Q: What is the target?

A: Profilin-1, an actin-binding protein from Caenorhabditis elegans. The site spans strands, loops and helices, mixing hydrophobic and charged side chains.

Q: Here is the target: MSGWNAYIDTMTAAAPSIKRCAIVGAADGSVWARTEADNVFKASEEELKTFVALFNDVTQVPAKGADIEGVHYVVPRTEESLIFGKKENTGFFAVKTKSAVLIAVYEGPNEVAAQVRKAVESMQTYLNNAGY

And the starting nanobody: QVQLQESGGGLVQPGGSLRLSCAASGFTFSDYYMYWVRQAPEKGLEWVSTISSSGSTIYYKDSVKGRFTVSRDNAKNTLYLQMNSLKPEDAAQYYCATDAPSGEPDYYWYDYRGQGTQVTVSS

Computed backbone of the complex, before any changes:
């Protein structure tokens, strides 16, 4: 089943400012789907394993921030299933579902960031309702 | 209509203390996360601290943890930052900030902020 790539397409269509994104397993950071070709999501297996483990206690994240694709982001606050970070004019949103973590990396002003958040949270809700 | 007004900056010696205040109006202050951010010359905005709407959850950047204390008084619509053991690297324009209090889509914490108050640490 190659349906996971369709969810990548859905998120990038809903928020075109998403530069790169991925769906990874919540337990181990394994890549289920990601943007490819010119917009390859280039996080290592080790980085993704470390990243998804942050969801084990999101309250610890703001003190040190988070790394994705070798880039360090400030995380000024978190929510139970949401980690988001900023570096200059770029940022990321990551949400946890029952089985997965959705990661979207974007560039742009606040209006762009709000669209990205809405896109990943809509997908989070959809996957949770589908049992993922 | 939404307004944030910072005050309490000034010139201090290294090791000194300042207490910043932020008066908020035009929105229901007690419903929103508040932030302190700062900007030094030729640098971008730097996040310093976050406090939840009730005040029960607080985060600090590692470099200020133990030296700075954020607090809020929701009855007075006021946010505070107590800065102790100030260092030259803390010198910056300090802003209080919030998300999107006017009902717009959730803006990031850094962009809806007041005019700022200057903190200068003489060496």
């Amino acid at each position: 089943m190659s349906g996971w790539n369709a969810y990548i397409d859905t998120m990038t269509a809903a928020a075109p400012s998403i530069k790169r994104c991925a769906i990874v397993g919540a337990a181990d950071g394994s890549v289920w789907a990601r943007t490819e070709a010119d917009n390859v999501f280039k996080a290592s297996e080790e980085e993704l394993k470390t990243f998804v483990a942050l969801f084990n206690d999101v309250t610890q994240v703001p003190a040190k921030g988070a790394d994705i694709e070798g880039v360090h982001y400030v995380v000024p606050r978190t929510e139970e299933s949401l980690i988001f970070g900023k570096k200059e004019n770029t940022g990321f949103f990551a949400v946890k579902t029952k089985s997965a973590v959705l990661i979207a990396v974007y560039e742009g002003p606040n209006e762009v960031a709000a669209q990205v958040r809405k896109a990943v949270e809509s997908m989070q809700t959809y996957l949770n309702n589908a049992g993922y | 209509q939404v307004q944030l007004q910072e005050s309490g900056g000034g010139l201090v010696q290294p090791g000194g203390s300042l207490r910043l205040s932020c008066a908020a109006s035009g929105f229901t202050f007690s419903d929103y996360y508040m932030y302190w951010v700062r900007q030094a010359p030729e640098k971008g905005l730097e996040w310093v601290s976050t406090i939840s709407s009730s005040g029960s959850t607080i985060y600090y950047k590692d470099s200020v943890k133990g030296r700075f204390t954020v607090s809020r008084d929701n009855a007075k619509n006021t946010l505070y930052l107590q800065m102790n053991s100030l260092k030259p690297e803390d010198a910056a324009q300090y802003y209080c900030a919030t998300d999107a209090p006017s009902g717009e889509p959730d803006y990031y914490w850094y962009d809806y902020r007041g005019q700022g108050t200057q903190v200068t640490v003489s060496s």

Numbering sequentially rather than by an antibody scheme, where do they meet?

A: The binder's Tyr33, Tyr35, Trp47, Thr50 and Tyr59 gather around the target's Pro76 and Arg77. Binder Asp62, Asp99 and Asp106 form salt bridges with target Lys64, Arg77 and Arg117, respectively. All structures and binding changes here are computed, not measured in a lab.

Q: In the binder's CDR3 loop, Tyr107 rests on target Asn110, Trp109 on Pro76, Phe84 and Lys86, and Tyr110 grazes Val74 and Pro76. Does the Tyr107Trp, Trp109Tyr, Tyr110Phe variant bind less well than the start?

A: Probably, the prediction says. The pose shifts, and Phe110 meets target Pro76, but Trp107 only brushes Arg117, and Tyr109 skims Phe84 and Phe93. The new rings may fit more loosely.

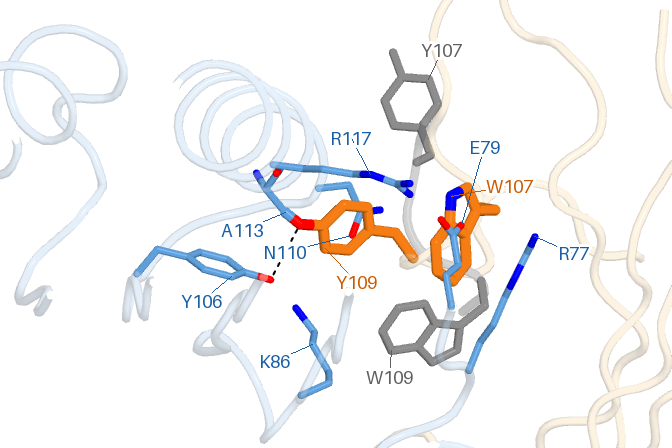
Trp109Tyr and Tyr107Trp, old side chains gray and new orange, with target residues including Lys86, Asn110 and Arg117 in blue. Here and below, any dashes link polar atoms that lie close in one sampled model; the description keeps to bonds found in a majority of the models.

Q: Binder Tyr112 has no stable contact. Is the start with Trp109Gly, Tyr110Met and Tyr112Val a stronger binder or a weaker one?

A: Neither; predicted binding is equivalent, so the start stays. Gly109 hardly reaches the target and the bridge to its Lys64 goes, but new contacts may compensate, including Met110 against target Val74 and Pro76.

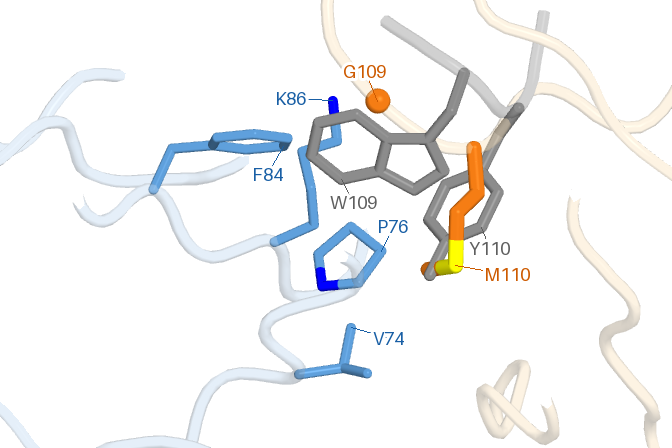
Trp109Gly and Tyr110Met with target Val74, Pro76, Phe84 and Lys86.

Q: Returning to the first three aromatics, does Tyr107Trp, Trp109Arg, Tyr110Phe enhance binding?

A: No, predicted binding falls sharply, with no reliable pose. Only Arg109 distinguishes this from the first variant, so arginine seems unsuitable alongside these bulky neighbors.

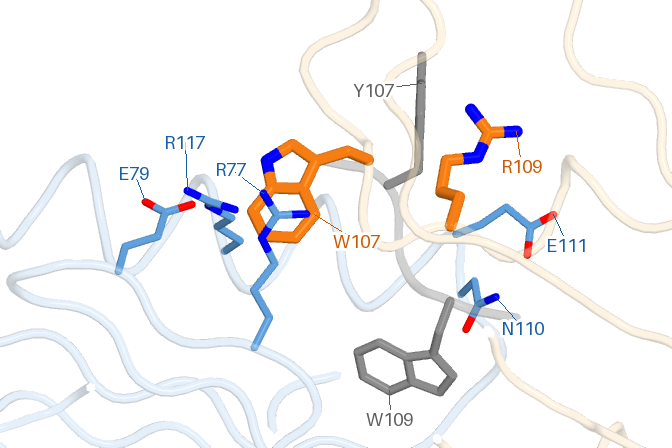
Trp109Arg and Tyr107Trp with target Arg77, Glu111 and Arg117.

Q: At those same positions, do Tyr107Leu, Trp109Arg and Tyr110Ala strengthen or weaken the complex?

A: They strengthen the modelled complex, giving the best design so far. In a shifted pose, Leu107 lies against target Pro76, Arg109 pairs with target Glu111, and Ala110 makes no lasting contact. Binder Gly103 gains a backbone hydrogen bond to target Arg77, while Glu104 meets target Phe93 and bridges to Arg117. Smaller neighbors may let the arginine-bearing loop settle differently.

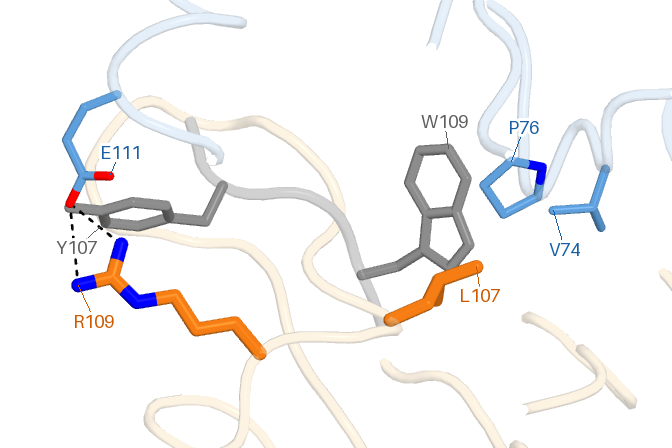
Trp109Arg and Tyr107Leu with target Val74, Pro76 and Glu111.

Q: Would Leu107Phe and Ala110Val, changing that Pro76 contact and the unengaged alanine, hurt?

A: Yes, they are predicted to hurt badly, leaving no dependable pose. Phenylalanine may be too bulky for leucine's place, though neither mutation is isolated.

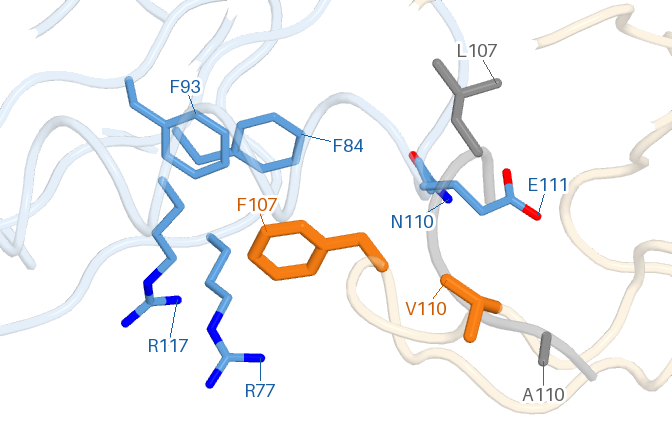
Leu107Phe and Ala110Val with target Arg77, Phe84 and Phe93.

Q: Binder Ala97 also lacks a stable contact. Does Ala97Val with Ala110Val bind less well than the best design so far?

A: Yes, less well by prediction. The binder sits differently, with Val97 against target Pro109 and Val110 unengaged. Extra bulk at the base of CDR3 might redirect the loop.

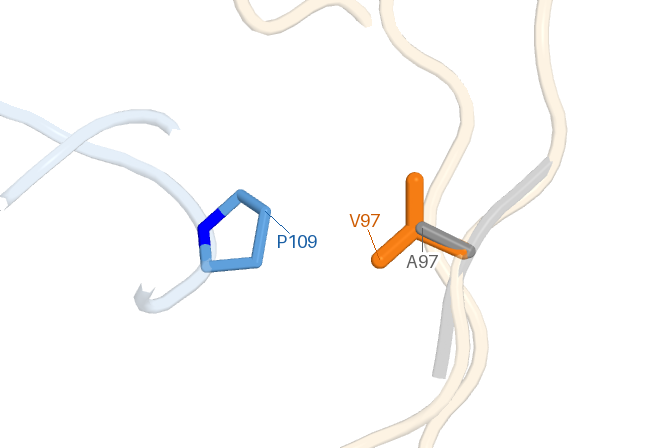
Ala97Val with target Pro109.

Q: Binder Ala100 grazes target Asn110. Which describes Ala100Tyr with Ala110Val, stronger or weaker?

A: A stronger predicted binder, and both mutations are kept. The contacts don't explain it: neither residue holds the target steadily, Arg109 loses its salt bridge, and binder Tyr108 leaves target Lys86.

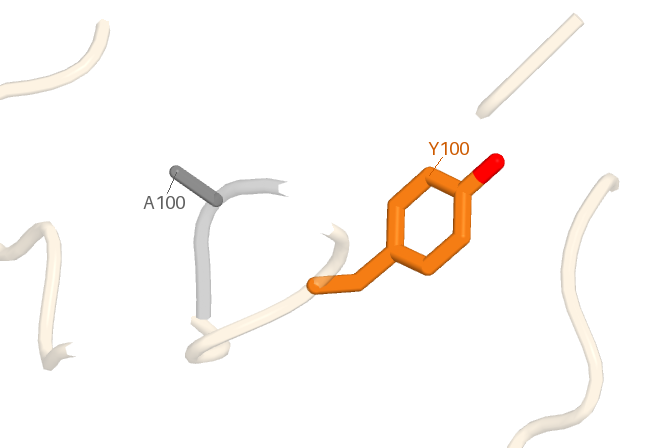
Ala100Tyr, with no target residue near enough to draw.

Q: Leu107 now lightly touches target Val74 and Pro76. Does Leu107Lys enhance binding?

A: No, it greatly reduces computed binding, and the pose becomes uncertain. A charge is probably costly beside this hydrophobic patch.

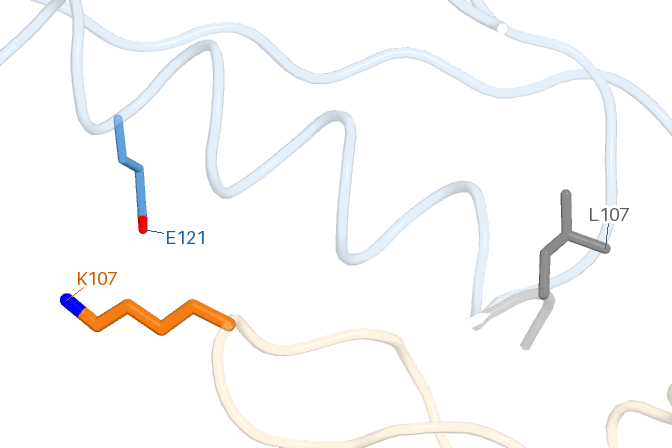
Leu107Lys with target Glu121.

Q: Tyr100 has no regular partner, while Glu104 touches target Phe93, bridges to Arg117 and makes a backbone hydrogen bond with Asn110. Do Tyr100Thr and Glu104Tyr strengthen or weaken the complex?

A: They are predicted to weaken it. Thr100 stays unengaged. Tyr104 keeps those partners and adds target Ala114, but a hydrogen bond replaces the salt bridge, and binder Tyr35 loses its hydrogen bond to target Arg77. These losses may outweigh the added packing and Arg109's restored bridge.

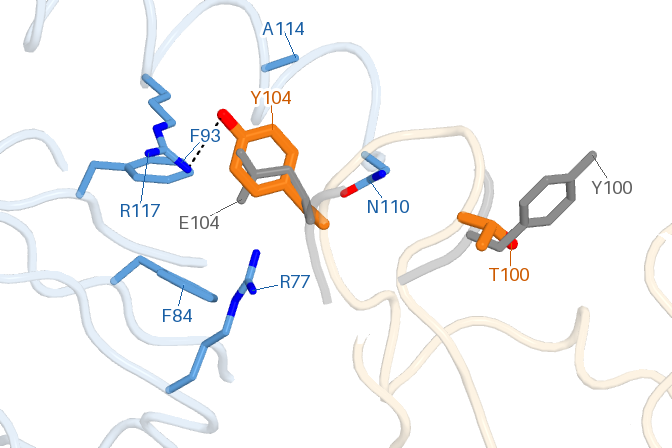
Glu104Tyr and Tyr100Thr with target Phe93, Asn110, Ala114 and Arg117.

Q: Binder Ser102 just reaches target Asn110. Would Ser102Glu hurt?

A: No real effect is expected, and serine stays. Glu102 lands near target Glu111, a like charge that presumably offers it nothing.

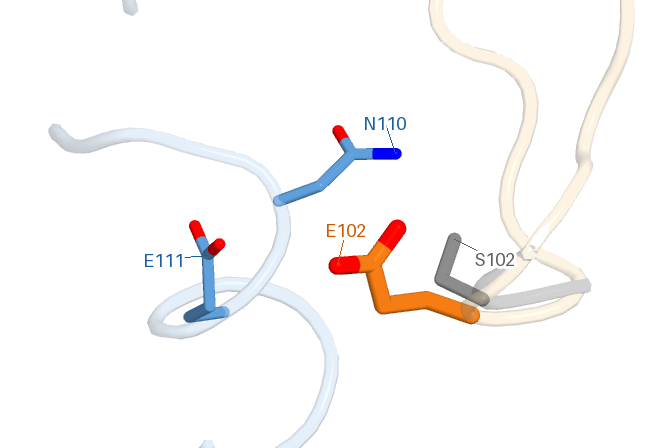
Ser102Glu with target Asn110 and Glu111.

Q: Neither Tyr100 nor Val110 holds the target. Does the Tyr100Thr, Val110Thr variant bind less well?

A: No, it is predicted to bind better and becomes the best design so far. Thr100 nestles against target Asn110, which gains a hydrogen bond from binder Asp106 while losing Glu104's. Binder Asp62 bridges to target Lys64, and Thr110 has no stable partner. The threonines may together seat the loop better.

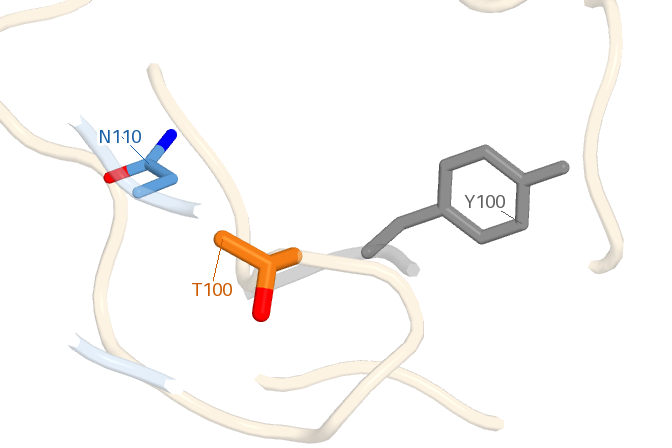
Tyr100Thr with target Asn110.

Q: In CDR1, Tyr35 leans on target Pro76 and hydrogen-bonds to Arg77. Does Tyr35Trp enhance binding?

A: No, modelled binding is far poorer, without a trustworthy pose. Tryptophan lacks the hydroxyl and probably crowds this spot.

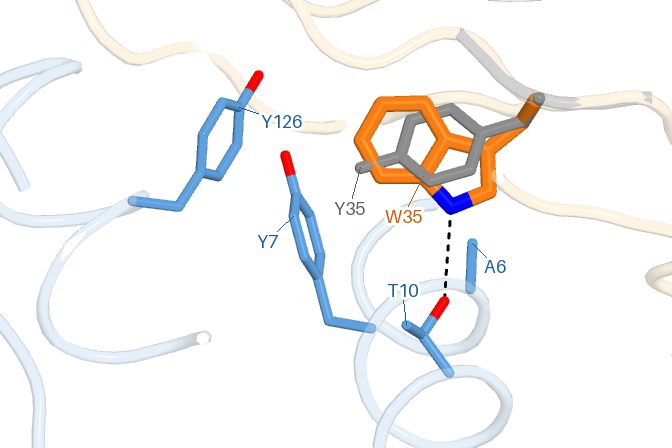
Tyr35Trp with target Ala6, Tyr7, Thr10 and Tyr126.

Q: Ser102 now skims target Ala114 and Arg117, and Thr110 remains unengaged. Do Ser102Glu and Thr110Val strengthen or weaken the complex?

A: Neither, as computed, so they are not kept. Glu102 settles against target Ala114 and Val110 finds no partner, suggesting some tolerance at both positions.

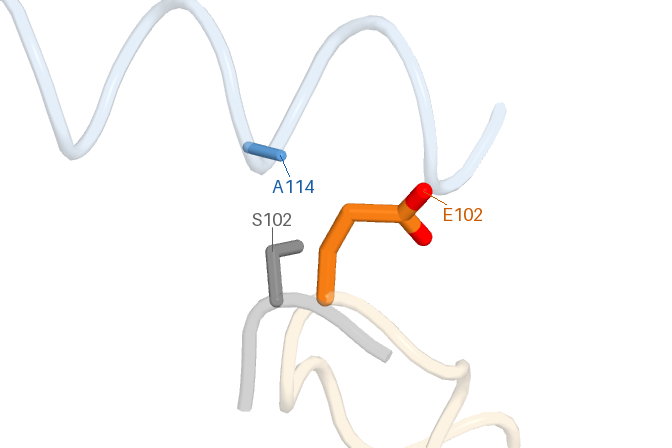
Ser102Glu with target Ala114.

Q: Arg109 now only brushes target Asn110. Would Arg109Leu hurt?

A: Yes, it's predicted to hurt. Leu109 has no lasting contact. Binder Ser102 and Leu107 gain contacts, but the Asp106 hydrogen bond and Asp62 salt bridge disappear. Arginine may support this loop arrangement indirectly.

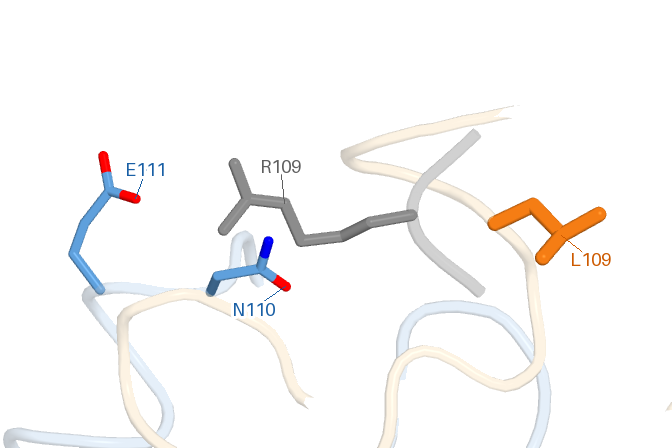
Arg109Leu with target Asn110 and Glu111.

Q: Which design comes out best overall?

A: The one carrying Ala100Thr, Tyr107Leu, Trp109Arg and Tyr110Thr, predicted to bind far better than the start: QVQLQESGGGLVQPGGSLRLSCAASGFTFSDYYMYWVRQAPEKGLEWVSTISSSGSTIYYKDSVKGRFTVSRDNAKNTLYLQMNSLKPEDAAQYYCATDTPSGEPDLYRTDYRGQGTQVTVSS

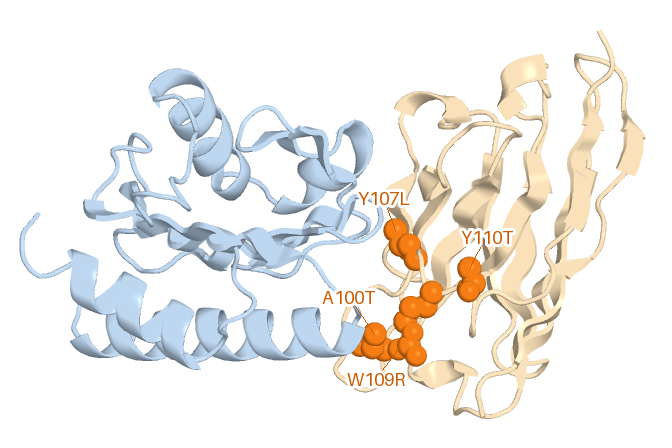
The final complex, target pale blue and binder pale orange, with mutated side chains as orange spheres.

Q: What does this target want from a binder?

A: The predictions favor surrounding target Pro76 and Arg77 with aromatics, the binder's Tyr33, Tyr35, Trp47 and Tyr59, backed by a hydrogen bond from Thr50. Acidic side chains at binder 62, 99 and 104 pair with target Lys64, Arg77 and Arg117. Nonpolar Pro105 and Leu107 cover target Pro76, while small, polar Thr100 and Asp106 meet target Asn110.

They also favor arginine at binder 109 when its neighbors at 107 and 110 are modest in size. They argue against lysine at 107, tryptophan at 35 and leucine at 109, and, less certainly because other mutations came along, against phenylalanine or tryptophan at 107, valine at 97 and tyrosine at 104.